# Editing a minibinder against a Knr4/Smi1-like domain protein

The target, a Knr4/Smi1-like domain-containing protein from Pseudomonadota, is represented by this sequence: MKEWRYIKPLVTESLISDVEKKLDYKFTDSFVSFVKKYNGSRPPVSVFTTSSLQEKTIKSFLSFNPGDVENIVRLNKGVAEISELLVAFAIDNFGNYLCFDRKNHMVFFLDFEIGKTELIDKTFSDFLLKIDS

The starting design is a helical minibinder of 64 residues: MTLKELYKKLRILGQAIYPKVKGDPDKKDELFRIMDQGRIVFLEEQSPEKMEALIQQLEELENQ

Folding the sequences together gives this model.
Amino acid sequence: MKEWRYIKPLVTESLISDVEKKLDYKFTDSFVSFVKKYNGSRPPVSVFTTSSLQEKTIKSFLSFNPGDVENIVRLNKGVAEISELLVAFAIDNFGNYLCFDRKNHMVFFLDFEIGKTELIDKTFSDFLLKIDS
Amino acid sequence: MTLKELYKKLRILGQAIYPKVKGDPDKKDELFRIMDQGRIVFLEEQSPEKMEALIQQLEELENQ
């Protein structure tokens, strides 16, 4: 029995557009719908594998709420120091990130220490299928 | 060492330990607890001393 855990309800829905302005990035409608339901949560399936990535973990989605420790604006300040192309939306257990590409919204893994990126999925919806039991 | 350098050390060590403990649920959970605390110390508490203590906890976990 696995479910979405530790959901942090949005304080207000206007936070989504506020974050978009701060990050200079427009999230897809599928991700916005997800955030409205599951902001800051931990997925039912916390391990995923792709053709190039074996047994990667995901801890949680970053929160759009300003008062949360793992706030998406706060953590993207660090990502911006090493990548002009990516916007982080989730974190693993070791301080690496899952990100959207700013131009095409594809989902990438970012190794925060070396700046190496790996494609995970072409869309957020495809990625969601891996982590939703 | 600066806080940033200590947090980098914590993350590198945590990643190196994970393959050794992922098959032991109690050790895996302890590793993840330490990593979560390290993130809070780095983002909020800003304490090099607490980060050093967490590094020691990882070293102890590795030696169990």

The site on the target combines loop residues, including Phe94, Phe112 and Glu113, with strand residues such as Thr57, Lys59 and Asn96 and a helix bearing Arg74 and Leu75. The binder lays its first two helices across this surface.

All structures and outcomes here come from computed predictions of the interface, not from measurements. Each mutant is made from, and compared with, the best design so far, called the working design.

## Leu31Phe

Leu31, in the binder's second helix, rests against target Phe94. Against the target, Leu31Phe makes for a worse predicted binder and is dropped. The new ring still meets Phe94, and the first helix gains contacts with target Phe112 and Glu113. However, salt bridges to target Glu55 and Glu113 disappear, as does packing on Thr57. The bulkier residue may disturb how the binder sits.

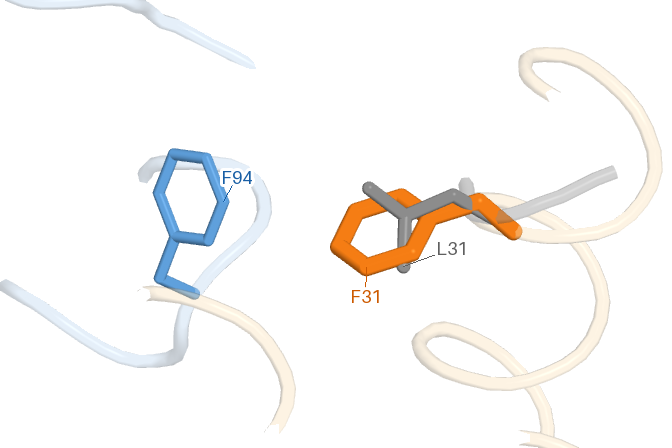
Leu31Phe beside target Phe94, with the old side chain in gray, the new one in orange and the target in blue. The close-ups each come from a single predicted structure, whose polar contacts are dashed; the text follows the consensus of the predictions, so the two can differ.

## Met35Asp

One helical turn along, binder Met35 also touches target Phe94. Predicted binding after Met35Asp is far worse than that of the working design, so methionine stays. The mutant cannot be placed reliably on the target. A short, charged side chain is probably a poor substitute for a flexible, nonpolar one against an aromatic ring.

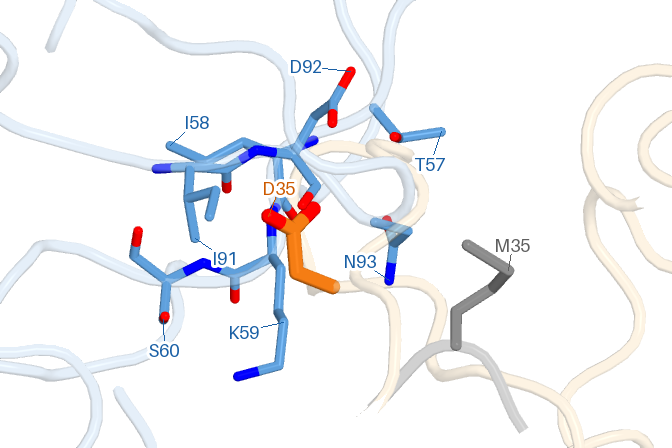
Met35Asp laid onto the earlier pose, near target Thr57, Lys59, Ile91, Asp92 and Asn93.

## Gln15Tyr

Gln15, in the binder's first helix, lies against target Phe94 and hydrogen-bonds to target Asn96. Once Gln15Tyr is made, the modelled interaction is severely undermined, and the edit is discarded. No dependable binding arrangement emerges. Tyrosine can form hydrogen bonds, but its rigid ring is unlikely to put the hydroxyl where the amide was.

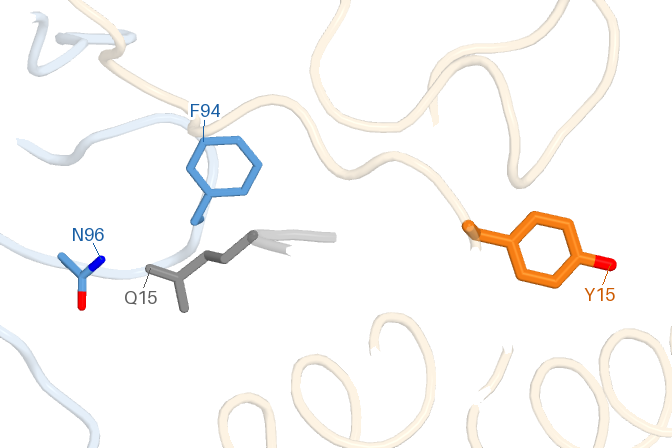
Gln15Tyr superimposed on the earlier pose, with target Phe94 and Asn96.

## Tyr18Phe

Binder Tyr18, also in the first helix, contacts target Thr57 and Phe94. With Tyr18Phe, the mutant is predicted to bind about as tightly as the working design, which keeps its tyrosine. Both contacts survive, suggesting that the ring matters more than the hydroxyl. Elsewhere, packing on target Glu55 appears, while a contact with target Leu75 and a salt bridge to Arg74 are lost.

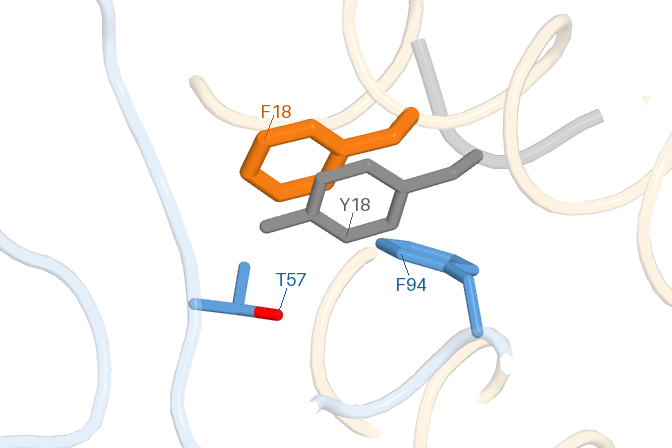
Tyr18Phe with target Thr57 and Phe94.

## Leu54Ala

Leu54 lies in the binder's third helix and makes no consistent contact with the target. Leu54Ala makes for a better predicted binder, and this mutant becomes the working design. Alanine has no consistent partner on the target either, so the contacts do not explain the gain.

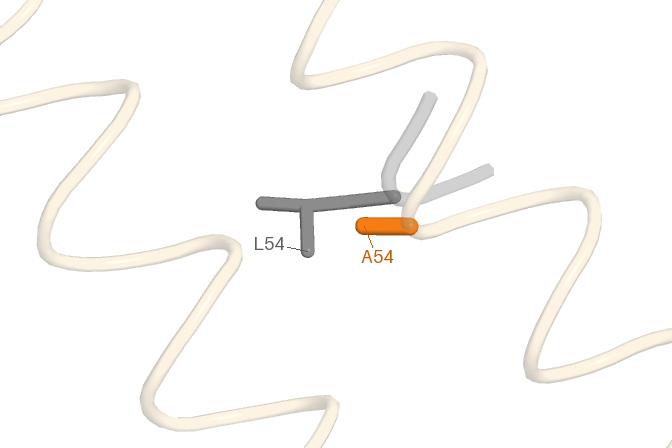
Leu54Ala, with no target residue near enough to be drawn.

## Tyr18Met

This edit replaces the binder ring lying against target Thr57 and Phe94 with a flexible chain. Computed binding after Tyr18Met is worse than that of the working design, and tyrosine is retained. Methionine reaches Phe94 but no longer Thr57, probably because it lacks the broad face needed to cover both.

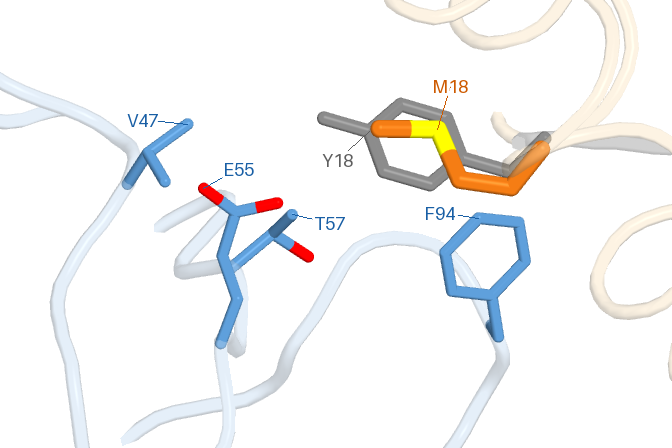
Tyr18Met among target Val47, Glu55, Thr57 and Phe94.

## Glu44Arg

In the working design, Glu44 of the second helix touches target Val69. Once Glu44Arg reverses its charge, the predicted interaction is roughly preserved, and the edit is not adopted. Arginine also touches Val69. Both side chains have a nonpolar stem, which may supply this contact whatever the charge at the tip.

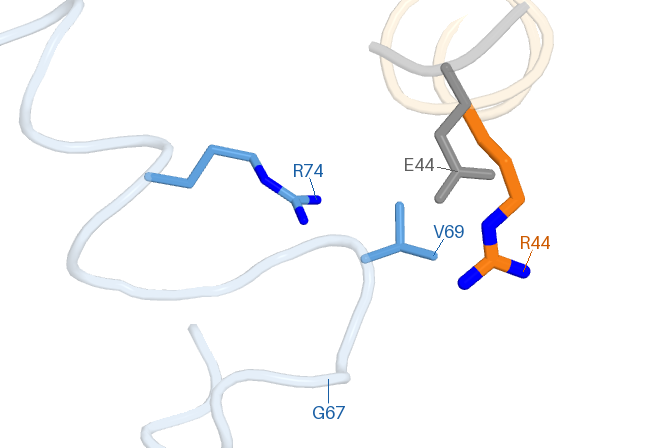
Glu44Arg near target Gly67, Val69 and Arg74.

## Leu43Tyr

Next door, binder Leu43 sits against target Val69 and Leu75, while its backbone hydrogen-bonds to target Arg74. The Leu43Tyr mutant is predicted to be a tighter binder and becomes the working design, with Leu54Ala retained.

Tyrosine keeps both nonpolar contacts and packs against Arg74 in place of the backbone bond. Binder Ile12 also gains contact with target Phe112, and binder Arg39 with target Ile91, although binder Arg11 loses its salt bridge to target Glu113. The ring plausibly covers its patch more fully than leucine does.

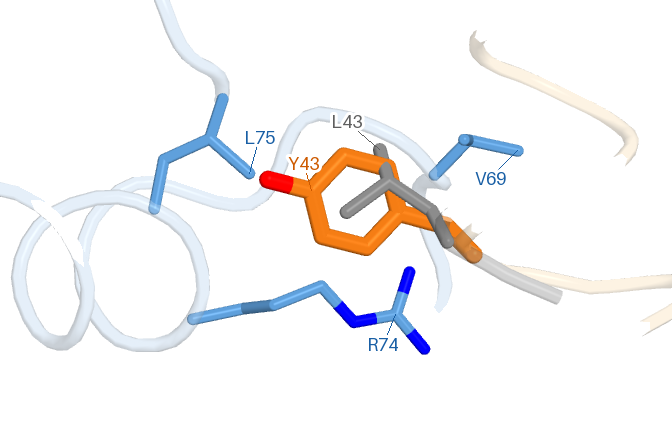
Leu43Tyr with target Val69, Arg74 and Leu75.

## Lys8Arg

Lys8, early in the binder's first helix, lies alongside target Glu113. Lys8Arg makes for a worse predicted binder and is set aside. Arginine keeps the contact and adds a salt bridge to Glu113, but binder Arg11 and Ile12 both lose touch with target Phe112. The new ion pair seems not to repay the lost packing.

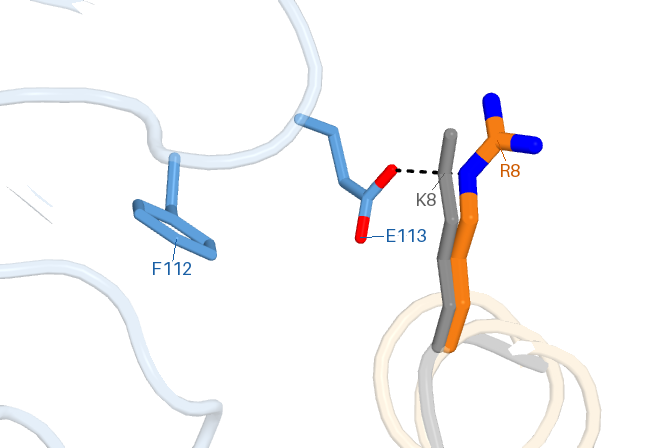
Lys8Arg beside target Phe112 and Glu113.

## Leu31Lys

This edit puts a charge where binder Leu31 meets target Phe94. Predicted binding after Leu31Lys is far worse than that of the working design, so leucine remains. The mutant's position on the target is uncertain. A likely cause is the cost of drawing a charged amino group out of water into a nonpolar contact.

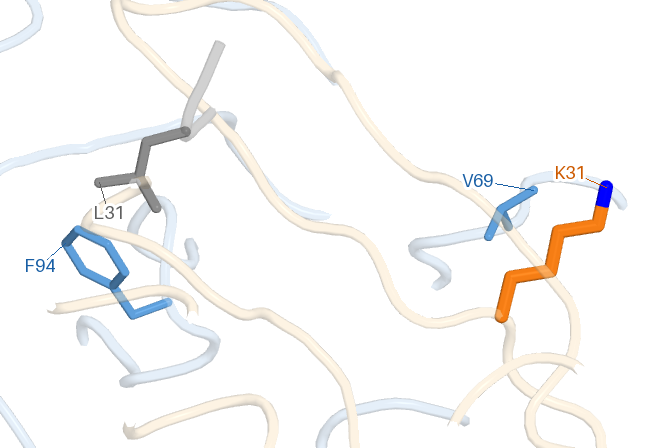
Leu31Lys laid onto the earlier pose, with target Val69 and Phe94.

## Leu31Phe on Leu54Ala + Leu43Tyr

Binder Leu31 still contacts target Phe94, and phenylalanine is now tested alongside the adopted edits. Once Leu31Phe is made, the computed interaction is greatly weakened, and the edit is rejected. This time no trustworthy arrangement is found. Nonpolar character alone appears insufficient here, and size and shape probably matter too.

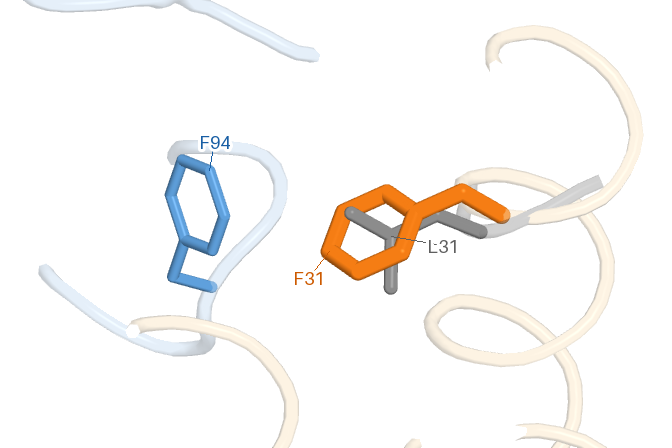
Leu31Phe next to target Phe94.

## Gln15Trp

Binder Gln15 continues to touch target Phe94 and hydrogen-bond to target Asn96. With Gln15Trp, the mutant is expected to bind far more loosely than the working design and is not kept. It has no well-defined placement on the target. Like tyrosine, tryptophan may crowd a space suited to a slender amide and forfeit its hydrogen bond.

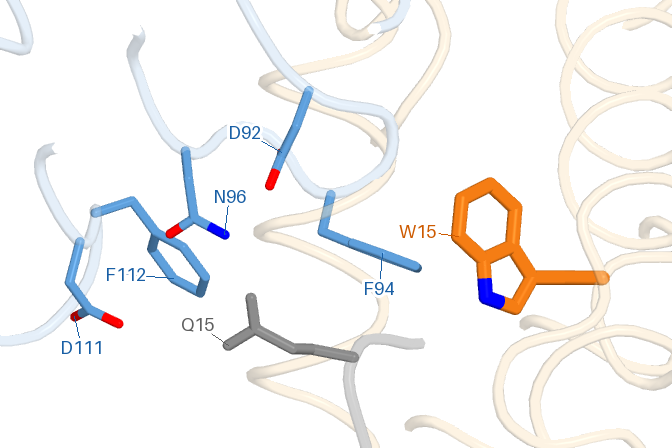
Gln15Trp overlaid on the earlier pose, among target Asp92, Phe94, Asn96, Asp111 and Phe112.

## Tyr18Ile

In the current working design, Tyr18 hydrogen-bonds to target Glu55 as well as touching Thr57 and Phe94. Tyr18Ile makes for a much worse predicted binder, and tyrosine stays.

Isoleucine contacts Thr57 and Phe94 without the hydrogen bond, and the binder shifts. It gains salt bridges to target Glu113 and packing on Glu55, but loses its hold on target Phe112 and a salt bridge to Glu81. Since phenylalanine is tolerated and methionine is not, the likeliest explanation is that a flat aromatic ring helps seat the helix.

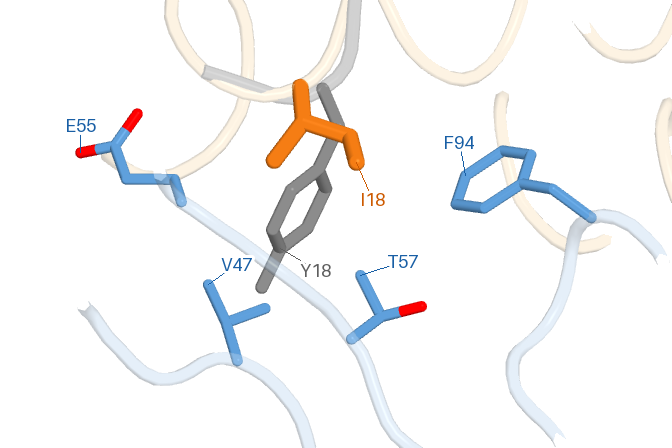
Tyr18Ile with the old binder laid onto the new pose, near target Val47, Glu55, Thr57 and Phe94.

## Tyr43Trp

Binder Tyr43 spans target Val69, Arg74 and Leu75. Modelled binding after Tyr43Trp is far worse than that of the working design, so the edit is dropped. Tryptophan keeps Arg74 and Leu75 but loses Val69, while binder Asp36 gains a salt bridge to target Lys59. The double ring may fit less well than either leucine or tyrosine, though these modest contact changes do not fully explain so large a loss.

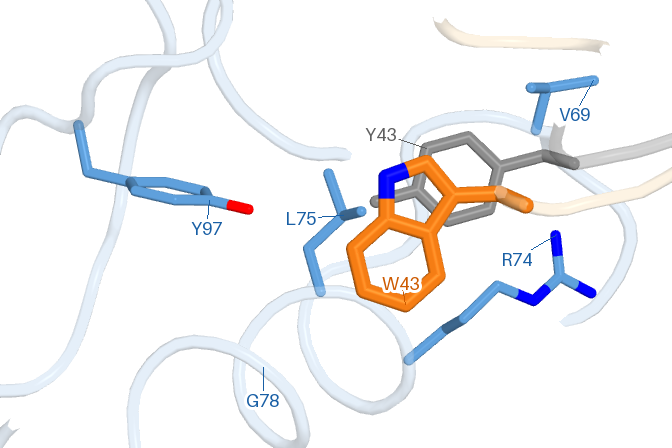
Tyr43Trp among target Val69, Arg74, Leu75, Gly78 and Tyr97.

## Arg39Met

Arg39, in the binder's second helix, contacts target Lys59, Glu70 and Ile91. It forms a salt bridge with Glu70 but also lies near the positive charge of Lys59. Once Arg39Met is made, the predicted interaction is strengthened, and the edit joins the working design.

Methionine touches only Glu70. Binder Asp36 now pairs with target Lys59, though it also sits near the negative Glu70. Relief of repulsion around Lys59 may outweigh the contacts given up.

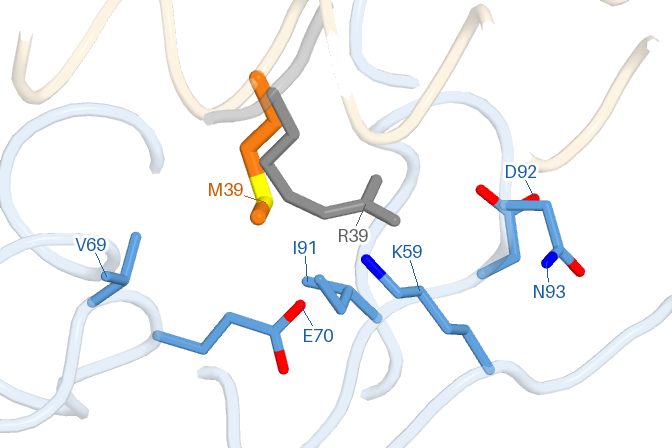
Arg39Met with target Lys59, Val69, Glu70, Ile91, Asp92 and Asn93.

## Leu31Phe on Leu54Ala + Leu43Tyr + Arg39Met

With methionine now two turns along the helix, binder Leu31 remains against target Phe94. The Leu31Phe mutant is predicted to be a far looser binder than the working design and is discarded. Again its placement is unreliable. A penalty that recurs in different backgrounds suggests a local problem of fit.

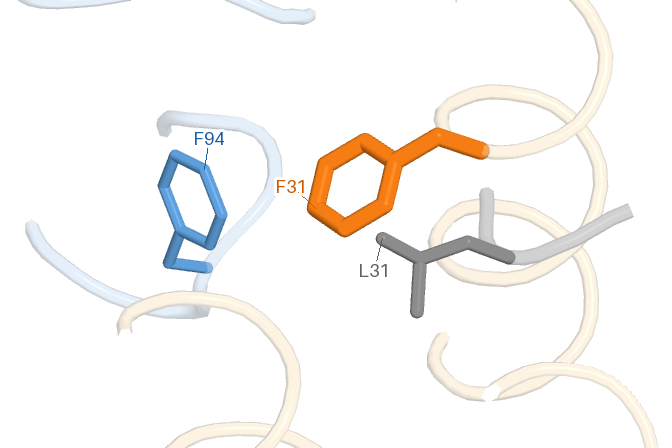
Leu31Phe and target Phe94.

## Glu44Asn

Binder Glu44 now forms a salt bridge with target Arg74 in addition to touching target Val69. Glu44Asn makes for a worse predicted binder, so glutamate is kept. Asparagine hydrogen-bonds to Arg74 but loses both the ion pair and the Val69 contact. Because arginine is tolerated in an earlier background, shorter reach may matter more than the missing negative charge.

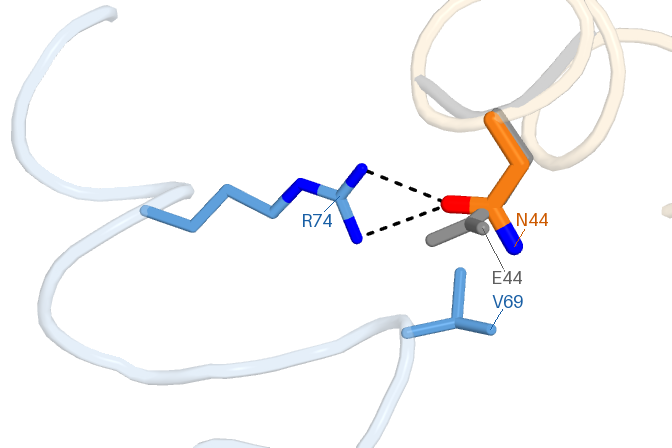
Glu44Asn beside target Val69 and Arg74.

## Gln15Tyr on Leu54Ala + Leu43Tyr + Arg39Met

Binder Gln15 retains its contact with target Phe94 and its hydrogen bond to target Asn96. Predicted binding after Gln15Tyr is far worse than that of the working design, which stands. No convincing complex is obtained, suggesting that the edits elsewhere have not made this position more accepting of a ring.

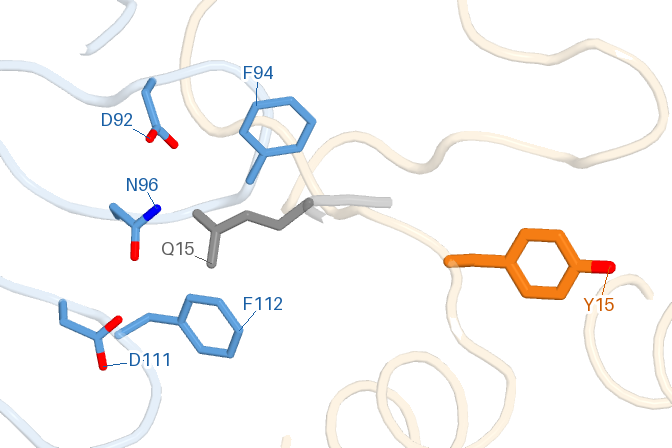
Gln15Tyr laid onto the earlier pose, among target Asp92, Phe94, Asn96, Asp111 and Phe112.

## Leu43Tyr + Arg39Met + Leu54Ala

The best design overall carries these three edits and is predicted to bind far better than the starting design, with a confidently modelled interface.

Its sequence is: MTLKELYKKLRILGQAIYPKVKGDPDKKDELFRIMDQGMIVFYEEQSPEKMEAAIQQLEELENQ

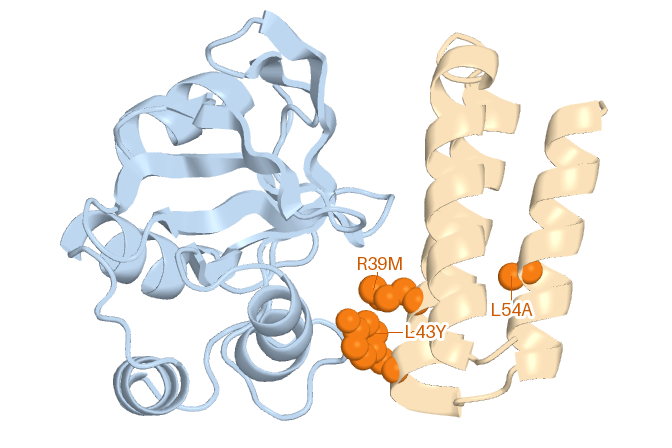
The whole final complex, with the target in pale blue, the binder in pale orange and the side chains changed by Arg39Met, Leu43Tyr and Leu54Ala as orange spheres.

The predictions favor a binder that surrounds target Phe94, here using Arg11, Gln15, Tyr18, Leu31, Phe32 and Met35. Among the residues tested, they prefer glutamine at 15, whose amide reaches target Asn96, an aromatic ring at 18, leucine at 31 and nonpolar methionine at 35.

Farther along the binder's second helix, they favor neutral methionine over arginine at 39, near target Lys59, and tyrosine at 43, against target Arg74 and Leu75. Position 44 appears to need enough length to reach target Val69. On the first helix, lysine is preferred to arginine at 8, perhaps because it preserves neighboring packing on target Phe112. Alanine at 54 is favored for reasons the contacts do not reveal.

The changes to avoid, by these predictions, are large rings at 15, methionine or isoleucine at 18, phenylalanine or lysine at 31, aspartate at 35, tryptophan at 43 and asparagine at 44.